# Mutations in an antibody Fv against a DUF2277 protein

The target is a bacterial DUF2277 domain-containing protein.

Target sequence: MCRSIKTLRGQEPPASDEEIRAAALQFVRKVSGYRAPAKRNEAAFQAAVEEIAASSRRLLASLVTR

Starting Fv, numbered sequentially along each chain: VH: QVQLQESGPGLVKPSETLSLTCTVSGGSVDDDNSYWGWIRQPPGKGLEWIGSILQIVLANYNPSLKSRVTISVDTSKNQFSLKMNSMTAADTAVYYCARADKIKIDSGIIRFSHGFHYWGQGTLVTVSS VL: QSALTQPPSVSGAPGQRVAISCTGSSAKIAAGAYFHWYQQLPRTAPKLLIYGSSNRPSGVPDRFSGSQSGTSASLVITGLQPEDEADYFCQSRDSILNARVFGTGTKVTVL

The predicted pose of the binder on its target:
């Protein structure tokens, strides 16, 4: 039932934007308790997903392997 | 077997909003492993991706259409929908709904493929006064 | 201009081999993006022919094969048959917004 967020570092080919956004969504769902937001919460929910995706994207671009 | 069927008006007036619905059978629209997409084809021309939605909430749109397109999911009806504002004659096309699945790559890892495995029949939308 | 260019048409006699190029560039096509191919018979929806650059869905004959080199791809049809007369589209992923991009399309004519 509970699924770990998949490691994206080192994937070949590199993780796509959609894979990064899906990982961010998994985190936001876990923290908020919502699978999908009610209409009044859509903006906040979506903003959180995109902020976490952007931070994750910068992290993955910055990591040095080997 | 997953089947997709488009429904909606065949005629839309200029400047009005197009609303199309895709009804999914033989599978769930609430499937975390599949995208639900809209593609169009002007008569006698090529295919143009409009947008896709993943996991009910993660929409991605063709940049040239993004300002006037919304894709949404209705899990209670097992449907996903397209709204496109400000229709013009250039938007006359056959509109397809489609589903894309993840693929297993050579290393055994399952990844998003960005390809569309299942298509509806398509519905012609004409924009005319 | 589409990010993926295909020849407008190719032709061959029954039994021959035809190849369809799908040409992209690293400026436009995402690194490591997969290529997909669709067959579209007249007045029908596209049908997935090749996915993940080289894989055939169940029911697609092995005379259809796909390959990829960098940001370009190729579809090869061997043993060309009259029913292969159709339009063929490649598809991949744009480098900037992860957008799906279709090629310009190729009409295959069987002589």
């Amino acid at each position: 039932m509970c699924r770990s967020i998949k490691t994206l570092r080192g994937q070949e080919p590199p993780a796509s934007d959609e894979e990064i956004r899906a990982a961010a969504l998994q985190f936001v769902r876990k923290v908020s308790g919502y699978r999908a937001p009610a209409k009044r919460n859509e903006a906040a929910f979506q903003a959180a997903v995109e902020e976490i995706a952007a931070s994750s994207r910068r992290l993955l671009a910055s990591l040095v392997t080997r | 077997q997953v089947q997709l069927q488009e429904s909606g008006p065949g005629l839309v007036k200029p400047s009005e909003t197009l609303s199309l619905t895709c009804t999914v059978s033989g599978g769930s629209v609430d499937d975390d492993n599949s995208y639900w997409g809209w593609i169009r084809q002007p008569p006698g021309k090529g295919l143009e991706w409009i947008g896709s939605i993943l996991q009910i909430v993660l929409a991605n749109y063709n940049p040239s259409l993004k300002s006037r397109v919304t894709i949404s999911v209705d899990t209670s009806k097992n449907q996903f929908s397209l709204k496109m504002n400000s229709m013009t004659a250039a938007d006359t096309a056959v509109y397809y709904c489609a589903r894309a699945d993840k693929i297993k790559i050579d290393s055994g890892i399952i990844r998003f493929s960005h390809g569309f495995h299942y298509w509806g029949q398509g519905t012609l939308v004409t924009v005319s006064s | 201009q589409s990010a993926l260019t295909q020849p407008p048409s190719v032709s061959g006699a029954p039994g021959q081999r035809v190849a369809i190029s799908c040409t992209g560039s690293s400026a436009k096509i995402a690194a490591g993006a997969y290529f997909h191919w669709y067959q579209q018979l007249p007045r029908t929806a596209p049908k997935l022919l090749i996915y993940g650059s080289s894989n055939r869905p169940s029911g697609v004959p092995d005379r259809f094969s796909g390959s990829q080199s960098g940001t370009s791809a190729s579809l090869v049809i061997t043993g060309l048959q009259p029913e292969d007369e159709a339009d063929y589209f490649c598809q991949s992923r744009d480098s900037i917004l992860n957008a799906r991009v279709f090629g310009t399309g190729t009409k295959v004519t069987v002589l």

All structures and mutation effects described here come from computer predictions, not from measurements.

1. Heavy-chain R111T replaces a CDR-H3 arginine that forms a salt bridge with target Glu19 and hydrogen bonds to target Gln11 and the backbone of Pro13 and Pro14. The modelled interface deteriorates. Thr111 makes no steady contact, and heavy-chain Phe112 loses its backbone hydrogen bond to target Glu19. Threonine probably lacks the reach and charge to link these groups.

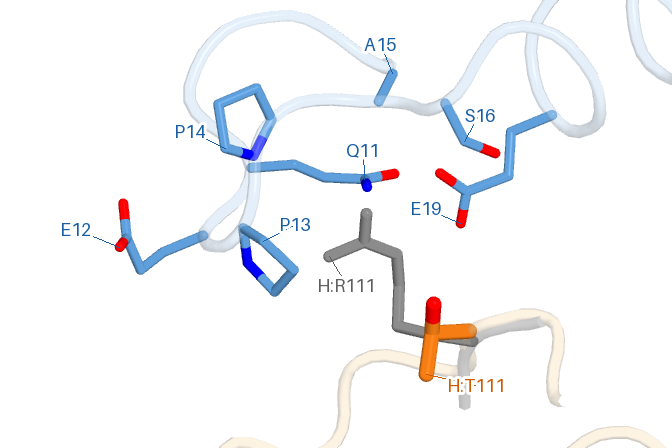
Heavy-chain R111T near target Gln11, Pro13, Pro14 and Glu19, with the old side chain gray, the new one orange and the target blue. These views use one predicted model apiece and draw its polar contacts as dashes; some don't hold up in repeat predictions, and the text doesn't count them.

2. Heavy-chain L54F comes with light-chain A30E/A33S. Leu54, in CDR-H2, only grazes target Glu18 and Ala22, and neither CDR-L1 alanine has a steady contact. The variant is predicted to bind more tightly and becomes the baseline. Phe54 packs against target Ala22, Glu30 rests on target Pro14, and Ser33 brushes target Pro13. Heavy-chain Asp30 and Gln55 gain hydrogen bonds to target Arg35 and Arg29 respectively, though heavy-chain Asp32 and His114 lose polar contacts. Fuller packing may explain the gain, but no single mutation can be credited.

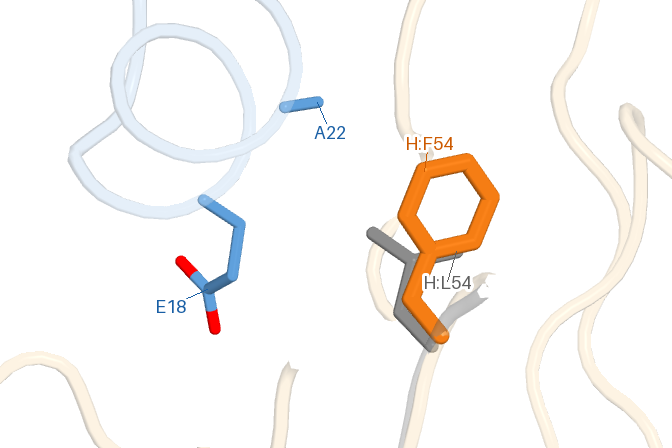
Heavy-chain L54F beside target Glu18 and Ala22.

3. Light-chain K28N changes a CDR-L1 lysine with no steady target contact. It is predicted to be harmless but no better, so the baseline stays. Asn28 also stays clear of the target, which probably makes the lost charge unimportant.

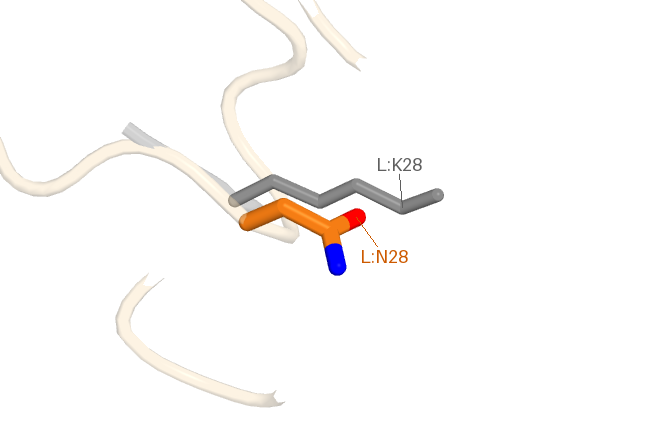
Light-chain K28N, with no target residue close enough to draw.

4. Heavy-chain Q55K/I56G/H114Q alters CDR-H2 and CDR-H3. Gln55 packs on target Leu25 and Arg29 and hydrogen bonds to Arg29 and Arg35. Ile56 skims target Arg35 and Ala36, and His114 skims target Ser16 and Glu18. The modelled interface deteriorates sharply. Lys55 keeps the packing but loses the hydrogen bonds and brings positive charge close to target Arg29. Gly56 loses contact, while Gln114 hydrogen bonds to target Glu18. Repulsion and a looser CDR-H2 are plausible causes, though neither is isolated.

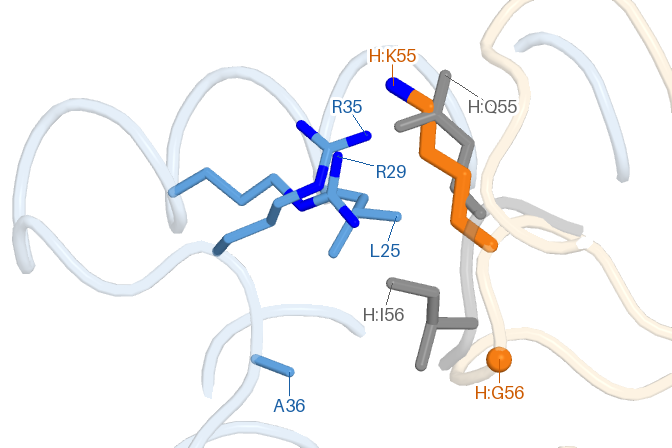
Heavy-chain Q55K/I56G near target Leu25, Arg29, Arg35 and Ala36.

5. Heavy-chain D32E/I56K/N60Y replaces Asp32, which pairs with target Arg35, the lightly engaged Ile56, and Asn60, which hydrogen bonds to target Glu18. This variant is predicted to bind more weakly. Glu32 pairs with target Arg3 instead, Lys56 has no steady partner, and Tyr60 packs on target Glu18 and Arg21 without the hydrogen bond. Heavy-chain Val57 trades target Leu25 and Ala36 for Phe45, suggesting that the mutations together displace CDR-H2.

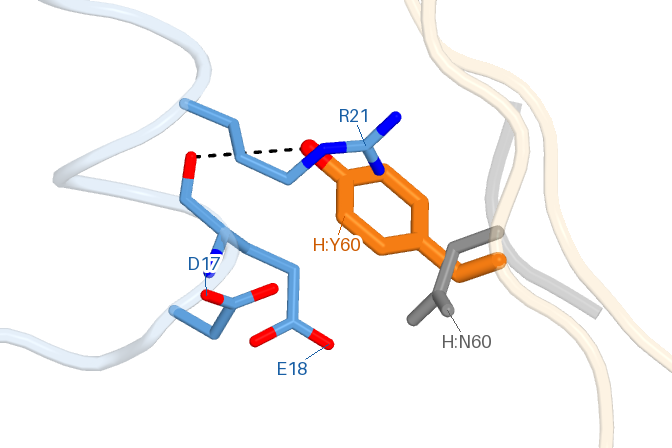
Heavy-chain N60Y beside target Asp17, Glu18 and Arg21.

6. Heavy-chain I110T changes a CDR-H3 residue that has no steady target contact in the baseline. The modelled interface is essentially unchanged, and the mutation is not kept. Thr110 makes no steady contact either, so this position seems not to need a hydrophobic side chain.

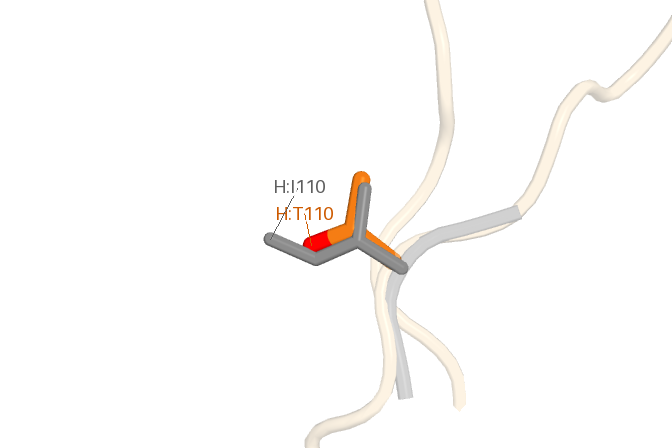
Heavy-chain I110T, with no target residue within drawing range.

7. Heavy-chain R111Y puts an aromatic ring in place of the arginine that links target Glu19 to the loop from Gln11 to Pro14. The mutation is predicted to be very harmful. Tyr111 only brushes target Glu19, and more distant contacts fade, including the backbone hydrogen bond from heavy-chain Val57 to target Gln46. Together with the threonine result, this suggests that the site needs arginine's charge and multiple hydrogen-bond donors, which bulk cannot replace.

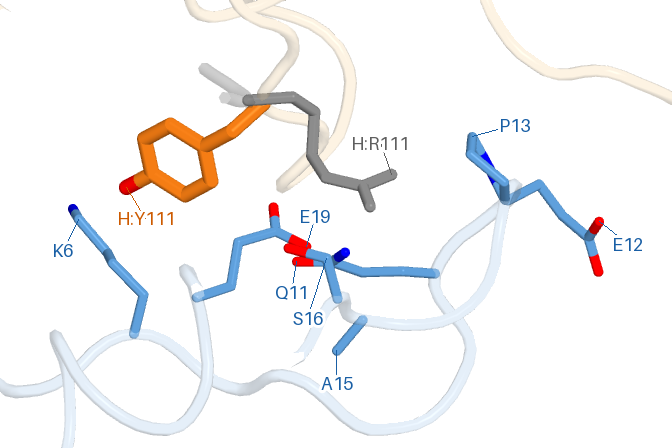
Heavy-chain R111Y near target Gln11, Pro13 and Glu19.

8. Heavy-chain L58F enlarges a CDR-H2 leucine that packs against Arg21, Ala22 and Leu25 on a target helix. Predicted binding is much weaker. Phe58 keeps target Arg21 and Leu25 but exchanges Ala22 for Val49, and its neighbours Val57 and Ala59 lose their backbone hydrogen bonds to the target. The ring probably fits too poorly to let the loop lie close.

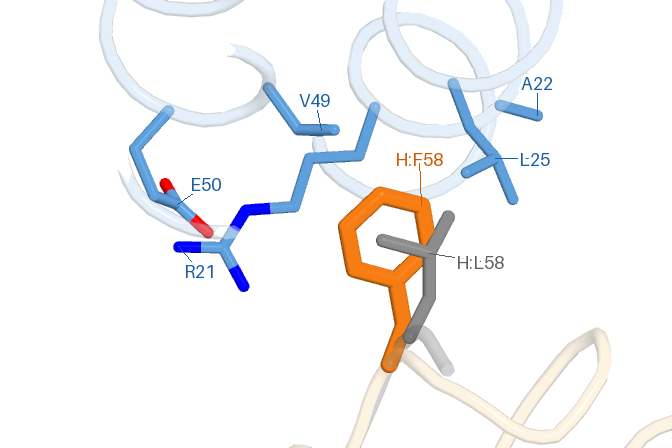
Heavy-chain L58F among target Arg21, Ala22, Leu25 and Val49.

9. Heavy-chain L58M/A59I/R111Y changes the helix-packing Leu58, the Glu19-pairing Arg111, and Ala59, whose backbone hydrogen bonds to target Arg21. The modelled interface deteriorates severely. The antibody has no reliable placement, so new contacts cannot be read. R111Y is already damaging alone, which leaves the effects of Met58 and Ile59 unknown.

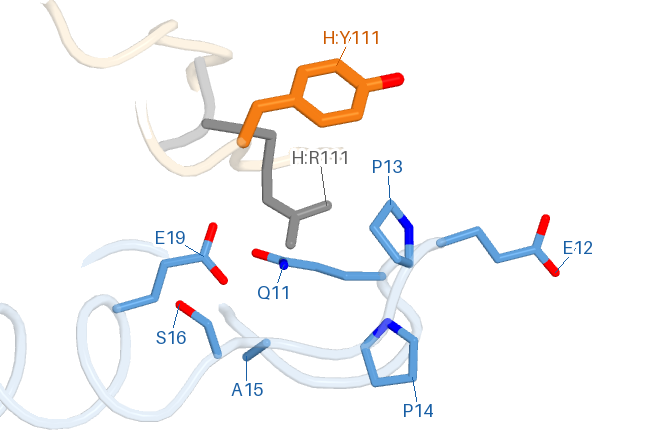
Heavy-chain R111Y, one of this variant's mutations, near target Gln11, Pro13, Pro14 and Glu19.

10. Light-chain G32E adds a side chain to a CDR-L1 glycine that lightly touches target Pro13. The change is predicted to be harmful. Glu32 packs on that proline, so the contacts alone do not explain the loss. Its charge may sit badly near target Glu12, or the loop may need glycine's flexibility.

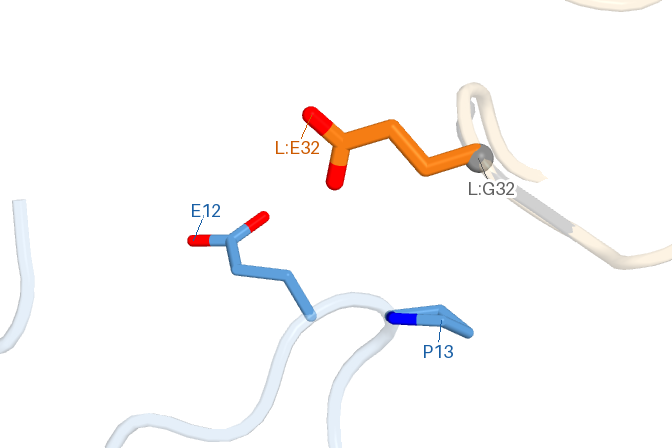
Light-chain G32E beside target Glu12 and Pro13.

11. Heavy-chain L58E puts an acid where leucine lies against target Arg21, Ala22 and Leu25. The variant is predicted to bind far more weakly. Glu58 loses that packing and sits near the like charge of target Glu50, with no salt bridge to Arg21. The patch appears to need a side chain that is both nonpolar and well fitted.

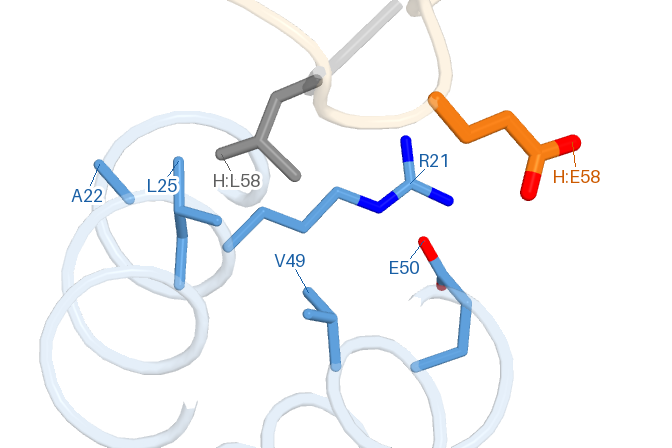
Heavy-chain L58E near target Arg21, Ala22, Leu25 and Glu50.

12. Heavy-chain L58G/A59R is combined with light-chain N98H. Leu58 and Ala59 hold the target helix around Arg21, while Asn98, in CDR-L3, hydrogen bonds to target Asp17. The modelled interface deteriorates greatly. Gly58 only grazes target Leu25, Arg59 pairs with target Glu42, and His98 packs on target Asp17 and Arg57. The new salt bridge probably cannot repay the lost leucine packing and hydrogen bonds, though the individual effects are not separated.

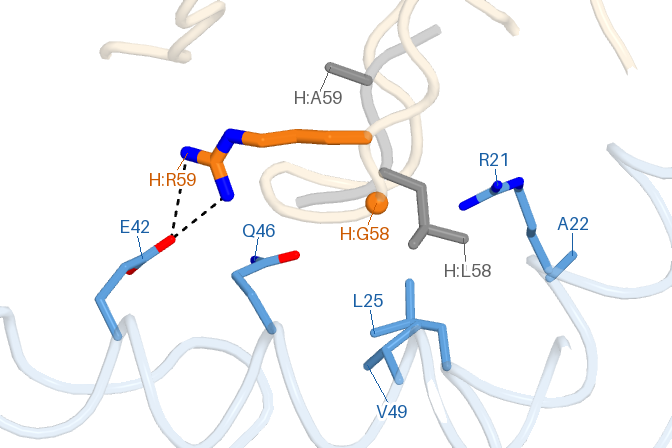
Heavy-chain L58G/A59R near target Arg21, Leu25 and Glu42.

13. Heavy-chain I56P/L58T comes with light-chain Y34D. Ile56 lies at the edge of target Arg35 and Ala36, Leu58 sits on the target helix, and Tyr34 packs against target Pro13. The combination is predicted to be very harmful, and no dependable binding arrangement emerges. Shrinking both packing residues while constraining CDR-H2 with proline could account for this, but there are no contacts to check.

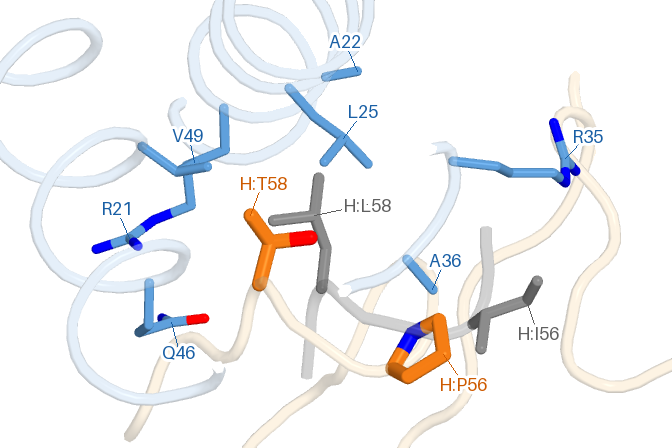
Heavy-chain I56P/L58T near target Arg21, Ala22, Leu25, Arg35 and Ala36.

14. Heavy-chain L58G joins light-chain G32A/R100L. Besides Leu58 on the target helix and Gly32 beside target Pro13, this replaces Arg100, a CDR-L3 residue that forms a salt bridge with target Glu18. Predicted binding is much weaker, and the antibody's position is uncertain. Losing hydrophobic packing and a charge pair together is a likely cause, although the share of each mutation is unknown.

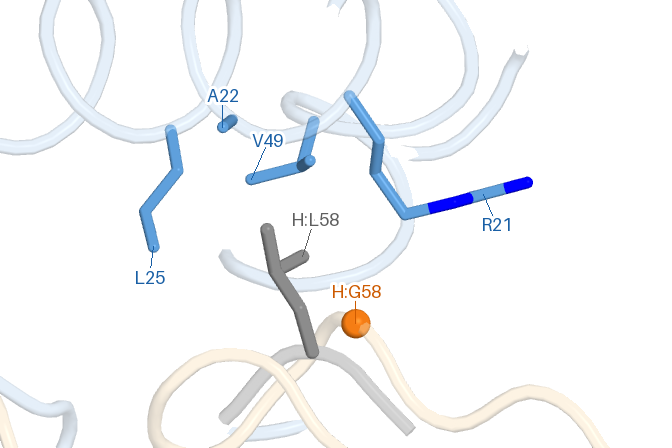
Heavy-chain L58G near target Arg21, Ala22, Leu25 and Val49.

15. Heavy-chain F54W enlarges the ring that rests on target Ala22. The modelled interface deteriorates markedly. Trp54 packs on both target Glu18 and Ala22, but heavy-chain Asn60 and Asp30 lose hydrogen bonds to target Glu18 and Arg35 respectively. The larger ring probably crowds the helix and unsettles the surrounding contacts.

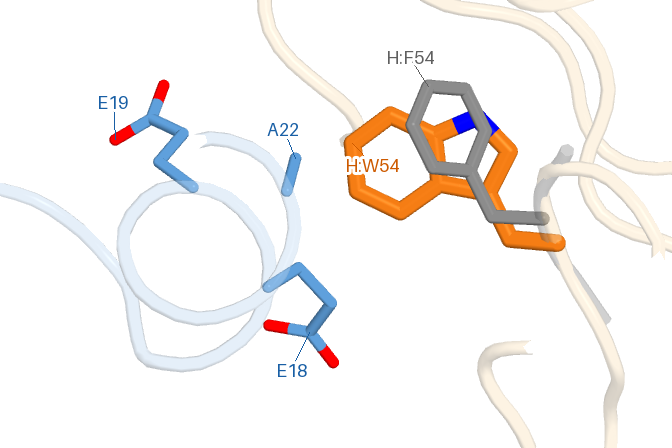
Heavy-chain F54W beside target Glu18, Glu19 and Ala22.

16. Heavy-chain F54D swaps the same ring on target Ala22 for a short acid. This variant is predicted to bind more weakly. Asp54 hardly reaches the alanine, and heavy-chain Gln55 no longer packs on target Arg29. Aspartate seems too small and polar to cover a spot where tryptophan seems too large.

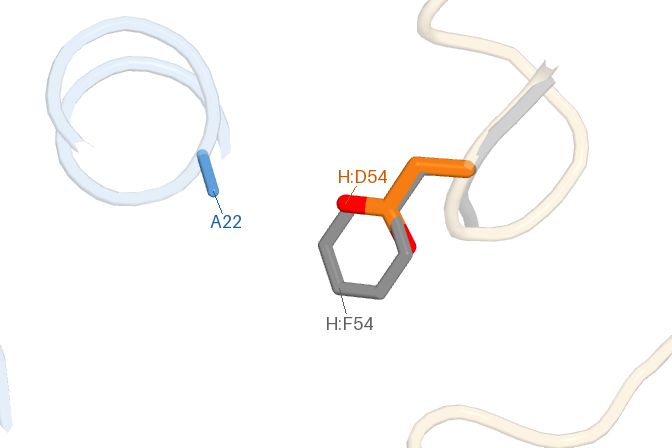
Heavy-chain F54D beside target Ala22.

17. Heavy-chain A100G removes a methyl group at the base of CDR-H3, where alanine has no steady target contact. The modelled interface improves, and this variant becomes the baseline. Gly100 has no steady contact either, so direct interactions do not explain the gain. Glycine may let the loop settle more favorably.

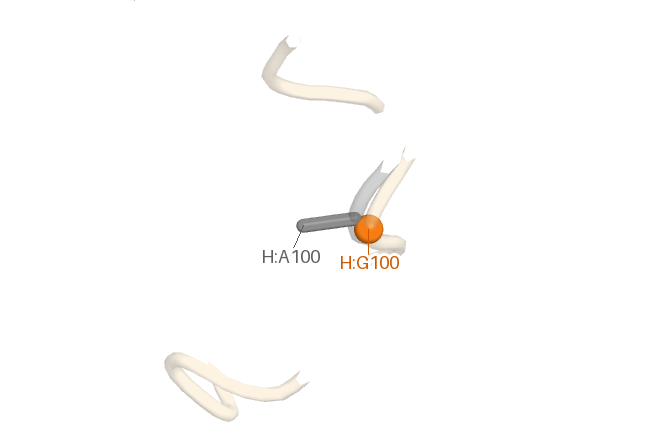
Heavy-chain A100G, with no target residue near enough to show.

The best design carries heavy-chain L54F/A100G and light-chain A30E/A33S. Its interface is confidently modelled, and it is predicted to bind much more tightly than the starting Fv.

Final sequence: VH: QVQLQESGPGLVKPSETLSLTCTVSGGSVDDDNSYWGWIRQPPGKGLEWIGSIFQIVLANYNPSLKSRVTISVDTSKNQFSLKMNSMTAADTAVYYCARGDKIKIDSGIIRFSHGFHYWGQGTLVTVSS VL: QSALTQPPSVSGAPGQRVAISCTGSSAKIEAGSYFHWYQQLPRTAPKLLIYGSSNRPSGVPDRFSGSQSGTSASLVITGLQPEDEADYFCQSRDSILNARVFGTGTKVTVL

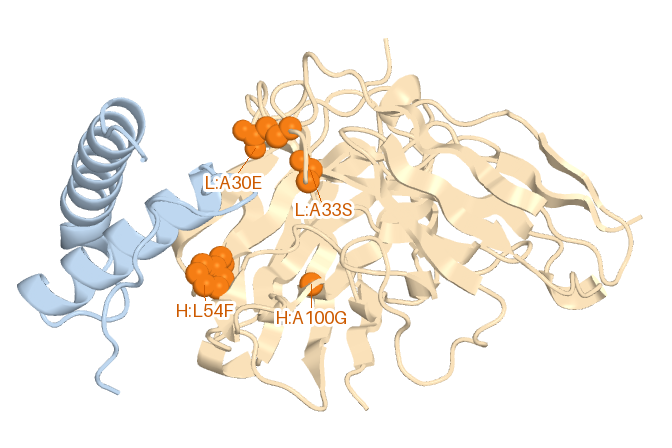
The final complex, with the target pale blue, the antibody pale orange and the side chains that differ from the start as orange spheres.

The predictions favor closely fitted nonpolar side chains on the target helix bearing Arg21, Ala22 and Leu25: leucine at heavy-chain 58 and phenylalanine at heavy-chain 54. They also favor heavy-chain Arg111, which joins target Glu19 to the loop from Gln11 to Pro14. Single mutations support all three choices, as they do glycine at heavy-chain 100 and light-chain 32.

The surrounding contacts are less directly tested. Heavy-chain Asp30, Asp32 and the neutral Gln55 meet the target's basic patch at Arg29 and Arg35, while light-chain Arg100 pairs with target Glu18. Heavy-chain Phe112 covers the target helix, and light-chain Tyr34 and Glu30 rest on the target's prolines. Light-chain 28 and heavy-chain 110 each tolerate the polar replacement tried.

The predictions argue against larger rings or acids at heavy-chain 54 and 58, against replacing heavy-chain Arg111, and, less firmly, against positive charge beside target Arg29. An added contact is a poor bargain when it disturbs the packing and hydrogen bonds around CDR-H2.